# Editing a minibinder against a Eubacteriales nucleotidyltransferase

Target nucleotidyltransferase: MQHDFHYISKHDPKVREAYKDIQAILREAQDLLRPKFTFRFDVVGSYKRNMITYDSKSNVGYDFDFNIEVNDDDETYKPKQLKNMLQKAIGAVCVKYGYDYPEDSTRVLTIKMKNRRESRILHSCDFAIVNNYTDEGYECQEYIHFDKQHGNYTWCEQPDGYYMLPEKIDWIKENGLWDVEMRDLYIGKKNKNDNPDIHSRAIFAMTVHEICQKRGFYEDEK

Starting binder: VLDLDDPDDFDDAFMRFLEEFGGELLGNPGAPPRHRRPLSPEEREAALAAARRIRDHFPGSIRLPE

Backbone model:
């Protein structure tokens, strides 16, 4: 279908208010779960990069992404137990802020803020449940994966993403390409995307790759 | 183990493609190795299948290994 994506700043008052509410939800969930386990949380994805988008032609709004890093070094709880306890704790709190109860999907728990009169999602927030570890000096991450077909919850290795992604992002910024070319190409790809299976993470990675290839990051000077 | 009809699994398969093959595709075959276990044959095939769908949907966006 037709898309008309626009950027919305993380400094926009409505975005800031939602961000503060989500942090408050997570802090209250921390208090509820403290007798069982503790966790930390960090915002990730497009909010962190100030590249949040919304499609004026759709009913899905904009989104937030957080990592919930659990502290369960003694392995007291199975992945299913952790995800279910987090779902229940976030659910008990988030409904008081006007969010729907968390949906349990393959990669994340998702809460949504809806405008019931207009049948629209104003924004949503995805929570990935992660464990960070070090393997032979390298920082690694795993997340709780839910296999809906078989009902299995497992720790699954988090891909690092696009090879040398932090270096490529820095290079794009250092060459003055971030504020216009990167943002224009990214939103252009989102507007052209008619495949709902292709998510923003893949589109972001493709955009980084394309700029780096076209603007000379990969040229080997001998 | 990944279900490419599930969008989250598709996304992870494509990220694994970029992680595994990004050095070759970018003309930097001597880059330091990523410290990850090798992909199983099934994971590798899923990664390549996801990349083909991306290439087909966005022509010219990525190059596939031979």
């Amino acid at each position: 279908m037709q898309h008309d994506f626009h950027y919305i700043s993380k400094h926009d008052p409505k975005v800031r208010e939602a961000y503060k509410d989500i942090q408050a939800i997570l802090r209250e969930a921390q208090d509820l779960l403290r007798p069982k386990f503790t966790f930390r949380f960090d915002v990730v994805g497009s909010y962190k990069r100030n590249m949040i988008t919304y499609d004026s032609k759709s009913n899905v709004g904009y989104d937030f992404d957080f990592n919930i890093e659990v502290n369960d070094d003694d392995e007291t709880y199975k992945p299913k137990q952790l995800k279910n306890m987090l779902q229940k704790a976030i659910g008990a709190v988030c409904v008081k802020y006007g969010y729907d109860y968390p949906e349990d999907s393959t990669r994340v728990l998702t809460i949504k803020m809806k405008n019931r009169r207009e049948s629209r999602i104003l924004h949503s927030c995805d929570f990935a449940i992660v464990n960070n570890y070090t393997d032979e000096g390298y920082e690694c991450q795993e997340y709780i994966h839910f296999d809906k077909q078989h009902g299995n919850y497992t720790w699954c290795e988090q891909p690092d993403g696009y090879y040398m992604l932090p270096e490529k992002i820095d290079w794009i910024k250092e060459n003055g390409l971030w504020d216009v070319e990167m943002r224009d190409l990214y939103i252009g790809k989102k507007n052209k995307n008619d495949n709902p299976d292709i998510h923003s993470r893949a589109i972001f990675a493709m955009t980084v790759h394309e700029i780096c290839q076209k603007r000379g990051f990969y040229e080997d000077e001998k | 183990v990944l279900d490419l009809d599930d969008p989250d699994d598709f996304d992870d398969a494509f990220m694994r493609f970029l992680e595994e093959f990004g050095g070759e595709l970018l003309g930097n075959p001597g880059a330091p190795p990523r410290h990850r276990r090798p992909l199983s044959p099934e994971e590798r095939e899923a990664a390549l299948a996801a990349a083909r769908r991306i290439r087909d949907h966005f022509p010219g966006s990525i190059r596939l290994p031979e």

All structures and outcomes here are computed predictions, not experimental measurements.

## Helix 1 and the target surface around Arg201

The first candidate combined the binder edits p.Asp11Ala and p.Ile54Leu, and it ranked better. Ala11 gave up a salt bridge to target Arg201 but still rested against it, while binder Asp8 gained a backbone hydrogen bond to that arginine. In helix 2, Leu54 kept isoleucine's contacts with target Ile198 and Met206. Alanine's helix preference may have helped, though neither edit was tested alone. This became the parent sequence.

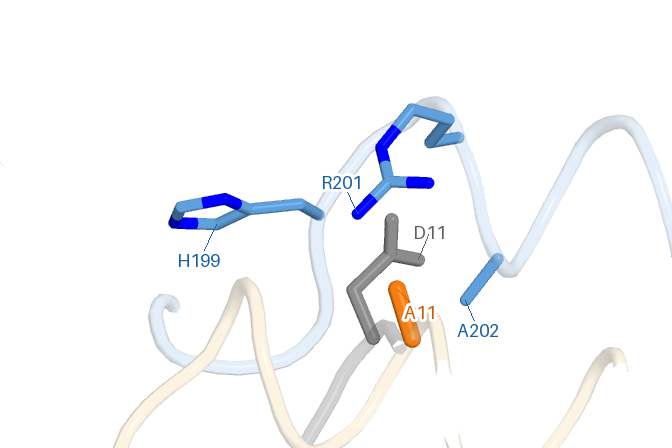
The p.Asp11Ala site, with the old side chain in gray, the new in orange, and target His199, Arg201 and Ala202 in blue. Dashes in these pictures mark polar contacts in a single prediction; the text counts only contacts that most of the models share.

The next candidate, p.Asp9Asn with p.Ala11Gly and p.Arg37Phe, ranked far worse. Asn9 preserved the hydrogen bond to target His145, but Gly11 lost contact with target Arg201, and Phe37 could not replace a salt bridge to target Glu157. Glycine may also have loosened the helix.

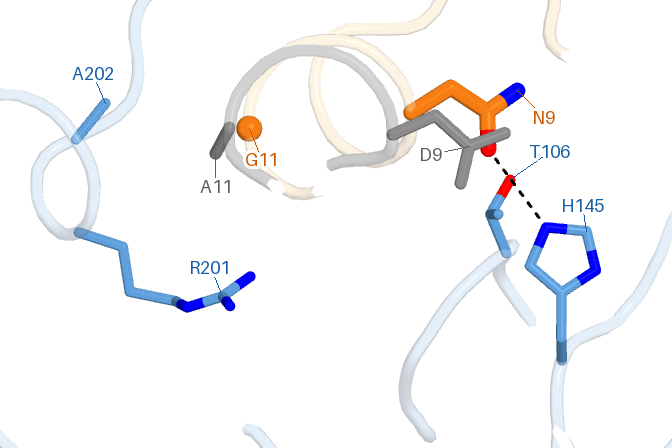
Edits p.Asp9Asn and p.Ala11Gly beside target Thr106, His145, Arg201 and Ala202.

Together, p.Arg16His, p.Arg34Asp and p.Phe58Thr were predicted to be strongly deleterious. His16 let go of target Pro159. Phe58 had nestled among target Lys189, Asn193, Ile198 and Met206, whereas the smaller threonine only grazed Asn193. The binder shifted, and loop residue 34 traded target Met164 for Tyr163, Tyr218 and a salt bridge to Lys168, apparently too little compensation.

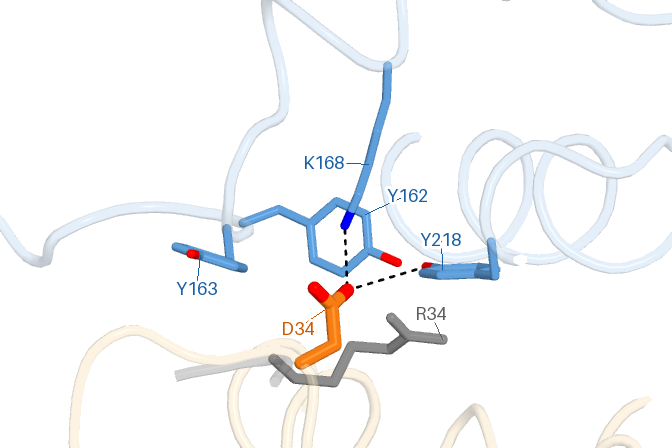
Edit p.Arg34Asp near target Tyr162, Tyr163, Lys168 and Tyr218, with the old binder overlaid on the new pose.

Pairing p.Phe14Trp with p.Pro33Phe was predicted to weaken binding sharply. Trp14 kept target Met206 but exchanged Ala205 for Ala202, and neighboring binder Met15 lost target Arg201. The larger ring may have fitted poorly against the target helix, despite a new loop contact between Phe33 and target Met164.

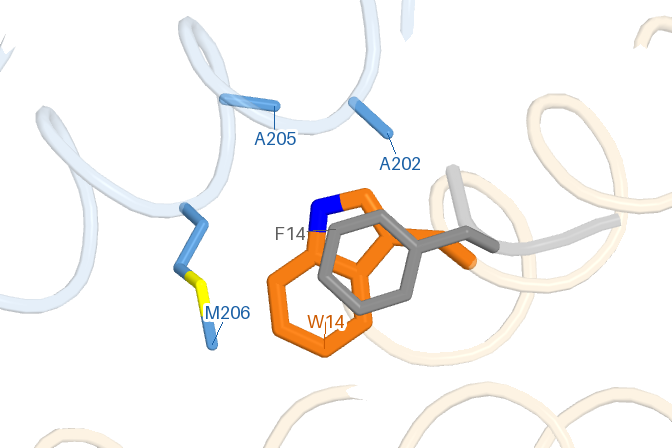
Edit p.Phe14Trp facing target Ala202, Ala205 and Met206.

The candidate with p.Pro7Val and p.Arg37Glu was far inferior by the score. It could not be placed reliably, so its contacts were unknown. In the parent sequence, Pro7 lay against target Asp197 and His199, and Arg37 paired with target Glu157. Losing a proline suited to starting the helix, or bringing like charges together, could have been responsible.

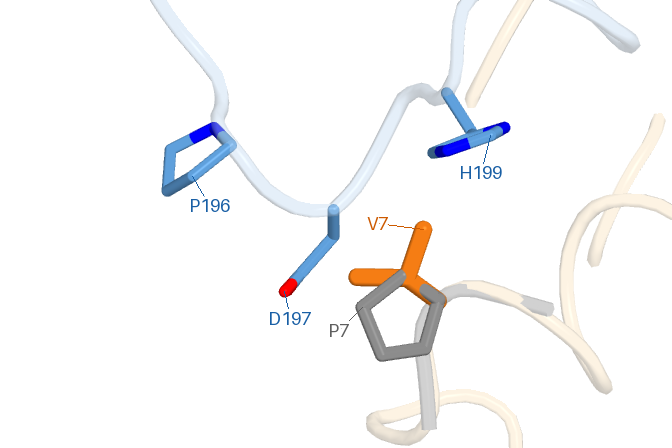
Edit p.Pro7Val with target Pro196, Asp197 and His199.

## The binder's loops and helix 2

Two loop edits, p.Ala31Arg and p.Ser40Thr, were predicted to be beneficial. Neither position touched the target consistently before or after, and the only gain was binder Arg63 settling against target Gln213. The contacts did not really explain the result. Both edits entered the parent sequence.

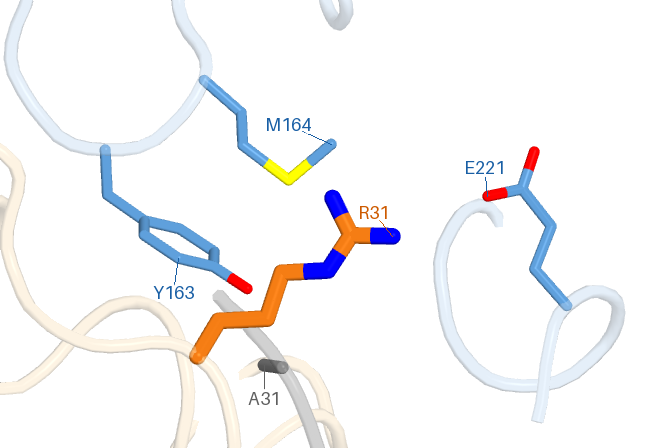
Edit p.Ala31Arg shown with target Tyr163, Met164 and Glu221.

With p.Asp9Tyr and p.Ser61Arg, the ranking became much worse, and no dependable pose emerged. Asp9 had hydrogen-bonded to target His145. Ser61, in the tail after helix 2, had hydrogen-bonded to target Lys189 and Glu210 while touching Met206. Either bulky replacement might have crowded a site suited to a small polar group.

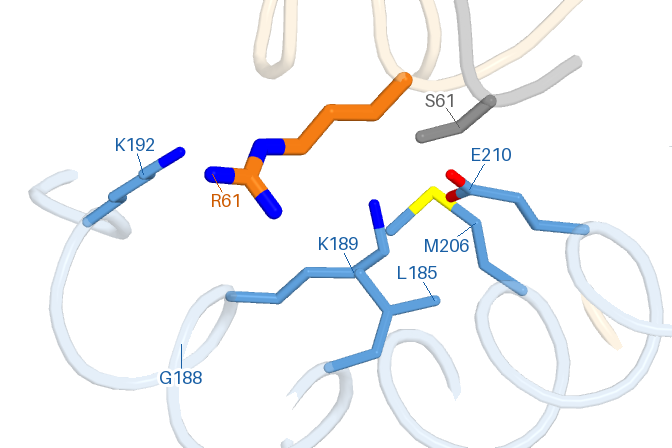
Edit p.Ser61Arg overlaid on the earlier pose, among target Leu185, Gly188, Lys189, Lys192, Met206 and Glu210.

Combining p.Leu54Lys and p.Phe58Gly was also predicted to be highly deleterious, leaving the binder's placement uncertain. Leu54 and Phe58 had jointly covered target Ile198 and Met206. Putting a charge on that greasy patch while deleting the ring probably removed much of the hydrophobic burial.

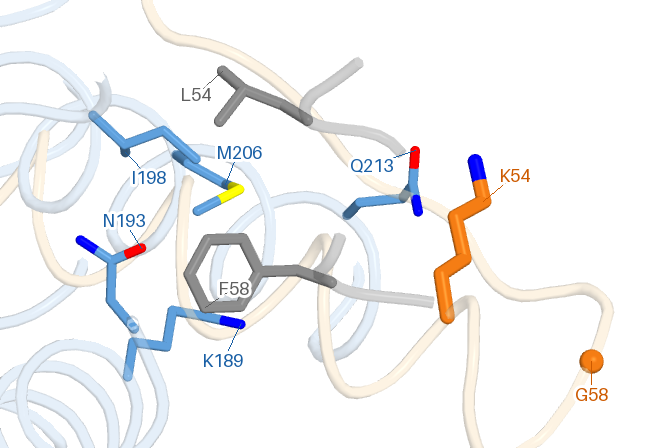
Edits p.Leu54Lys and p.Phe58Gly overlaid on the earlier pose, with target Lys189, Asn193, Ile198, Met206 and Gln213.

## Target Arg107, Arg201 and the Met206 helix

The candidate carrying p.Asp12Ser, p.Phe14Leu and p.Leu54Phe was predicted to be neutral. Ser12 still touched target Pro159 but lost aspartate's salt bridges to target Arg107 and Arg201 and its hydrogen bond to Tyr143. Leu14 retained only target Met206, while Phe54 kept leucine's partners. Binder Asp8 picked up a salt bridge to Arg107, and binder Leu18 reached Met206, which may have offset the losses. The parent sequence stayed unchanged.

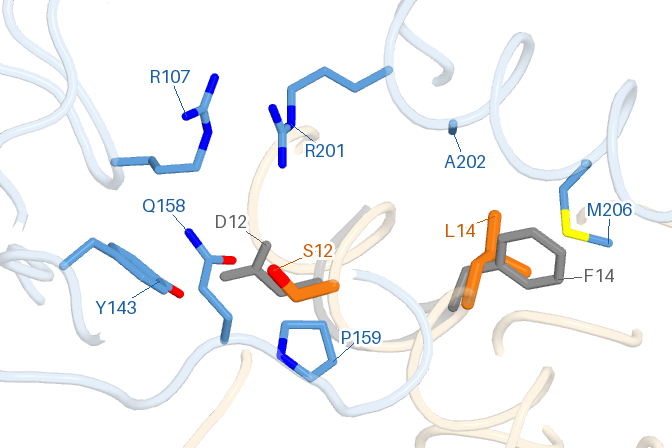
Edits p.Asp12Ser and p.Phe14Leu with target Arg107, Tyr143, Gln158, Pro159, Arg201, Ala202 and Met206.

Next came p.Asp12Glu with p.Glu19Lys, which ranked far worse. Glu12 kept target Tyr143 and Pro159 but bridged neither arginine, suggesting that the longer side chain misplaced its charge. Lys19 only brushed target Asp160 and Gly161. Since the serine candidate had tolerated losing the same bridges, missing compensation or the lysine may have mattered too.

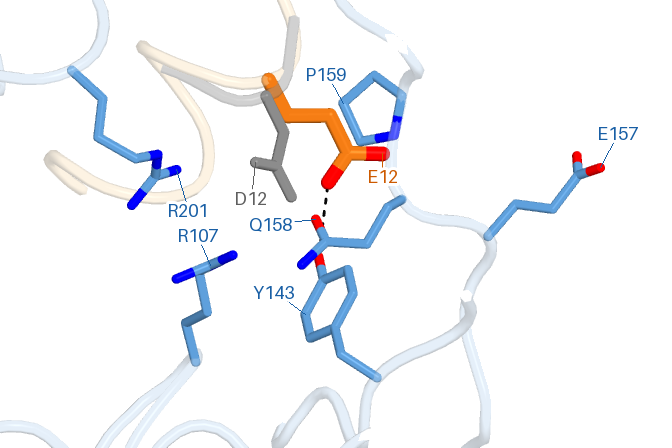
Edit p.Asp12Glu among target Arg107, Tyr143, Glu157, Gln158, Pro159 and Arg201.

The combination of p.Phe10Leu, p.Leu26Tyr and p.Arg63Glu was superior by the score. At the far end of helix 1, Tyr26 added target His209 to leucine's partners, Gln213 and Tyr218, plausibly because its ring covered more surface. Leu10 largely withdrew from target Ile198, and Glu63 stayed against Gln213 without arginine's hydrogen bond. Binder Phe58 also reached target Ile203. All three edits passed into the parent sequence, their individual contributions unresolved.

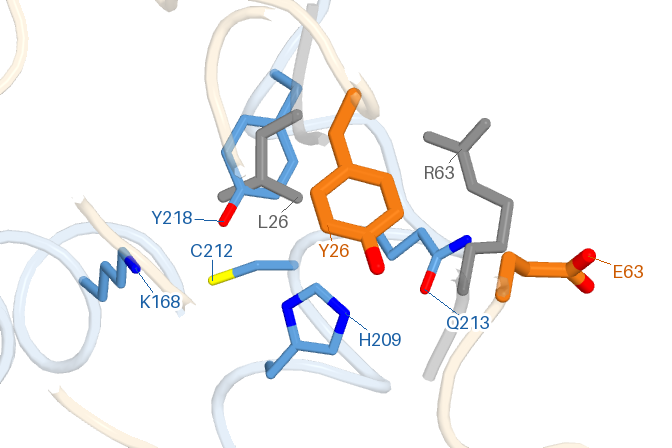
Edits p.Leu26Tyr and p.Arg63Glu near target Lys168, His209, Cys212, Gln213 and Tyr218.

Introducing p.Asp12Lys and p.Gly60Pro was predicted to weaken binding greatly, and no trustworthy complex was obtained. Lysine would have faced likely repulsion from target Arg107 and Arg201, Asp12's former partners. Proline may have distorted the loop where Gly60's backbone had hydrogen-bonded to target Lys214.

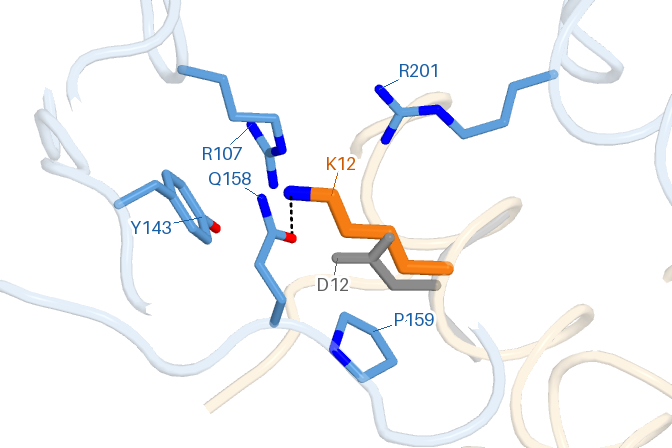
Edit p.Asp12Lys with target Arg107, Tyr143, Gln158, Pro159 and Arg201.

## The Ile198 patch and the edges of the interface

The candidate with p.Leu18Ile and p.Phe58Leu ranked worse. In helix 1, Leu18 had rested on target His209, which the beta-branched isoleucine merely skimmed. Leu58 kept target Asn193 and Met206 and gained Lys192, but lost Lys189, Ile198 and Ile203. Hydrophobicity alone seemed insufficient here without the ring's reach.

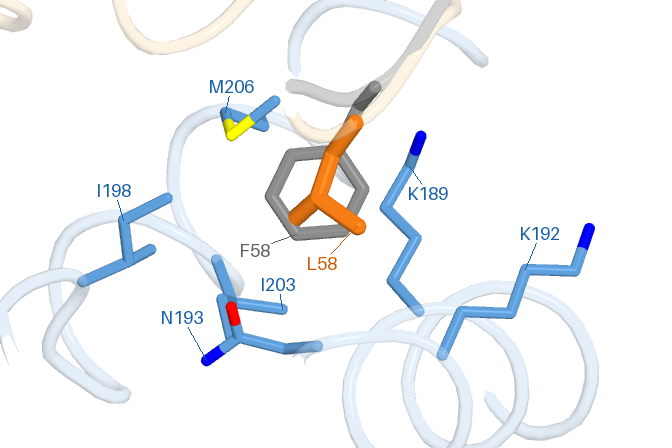
Edit p.Phe58Leu among target Lys189, Lys192, Asn193, Ile198, Ile203 and Met206.

Adding p.Asn28Leu and p.Leu54Phe gave a markedly inferior score. Leu28 lay against target Tyr218 and Glu221, which asparagine had hardly touched, and Phe54 added target Ala202 to Ile198 and Met206. However, binder Ala11 lost target Arg201 and Ala202, and binder Phe14 lost Ala205. The ring may have displaced helix 1, but Phe54 had appeared in a neutral candidate alongside the smaller Leu14, so any crowding probably depended on its neighbors.

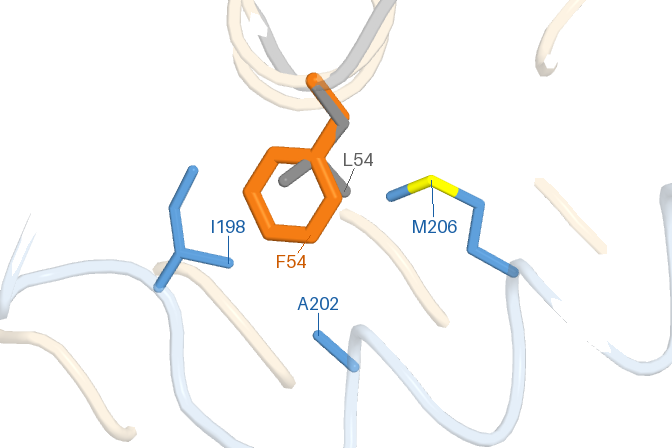
Edit p.Leu54Phe against target Ile198, Ala202 and Met206.

The pair p.Pro7Asp and p.Arg31Ile was predicted to be deleterious. Asp7 hydrogen-bonded to target Thr106 instead of lying against Asp197 and His199, and binder Asp8 lost its contacts with target Thr106 and Arg107 and its salt bridge to Arg201. Ile31 touched target Met164 and Glu167, but lacked the salt bridge to Glu167 that Arg31 had by then acquired. New contacts from the binder's N-terminus apparently did not make up the difference.

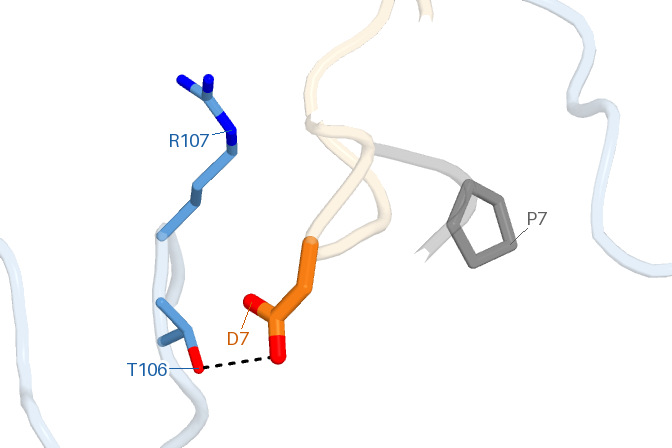
Edit p.Pro7Asp near target Thr106 and Arg107, with the old binder overlaid on the new pose.

## What the predictions favor on this target

The best design carried p.Phe10Leu, p.Asp11Ala, p.Leu26Tyr, p.Ala31Arg, p.Ser40Thr, p.Ile54Leu and p.Arg63Glu. It ranked far better than the start, with a confidently modelled interface.

Final binder: VLDLDDPDDLADAFMRFLEEFGGELYGNPGRPPRHRRPLTPEEREAALAAARRLRDHFPGSIELPE

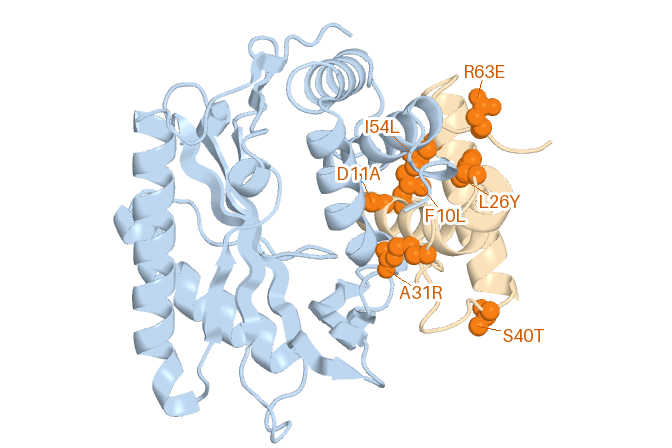
The final complex, with the target pale blue, the binder pale orange and side chains changed from the start as orange spheres.

Because edits always came in groups, the preferences at single positions were inferences. The predictions favored a hydrophobic core of binder Phe14, Leu54 and Phe58 around target Met206, with the latter two also covering Ile198. Binder Met15 lay against target Pro159 and Ala205, while Leu18 and aromatic Tyr26 extended the packing to target His209.

Near the start of helix 1, the favored pattern was Pro7, a small Ala11, and short acids at 8 and 12 facing target Arg107 and Arg201, although serine at 12 was tolerated in one combination. Around the edges, binder Arg31 paired with target Glu167, Asp9 hydrogen-bonded to target His145, and the compact Gly60 and Ser61 reached target Lys214, Lys189 and Glu210.

The predictions argued against shrinking binder Phe58, charging position 54, enlarging Phe14, lengthening or reversing the acid at 12, and replacing Pro7. They also disfavored candidates with glycine at 11, proline at 60 or bulk at 9 and 61. New peripheral contacts did not rescue candidates whose central packing had been disturbed.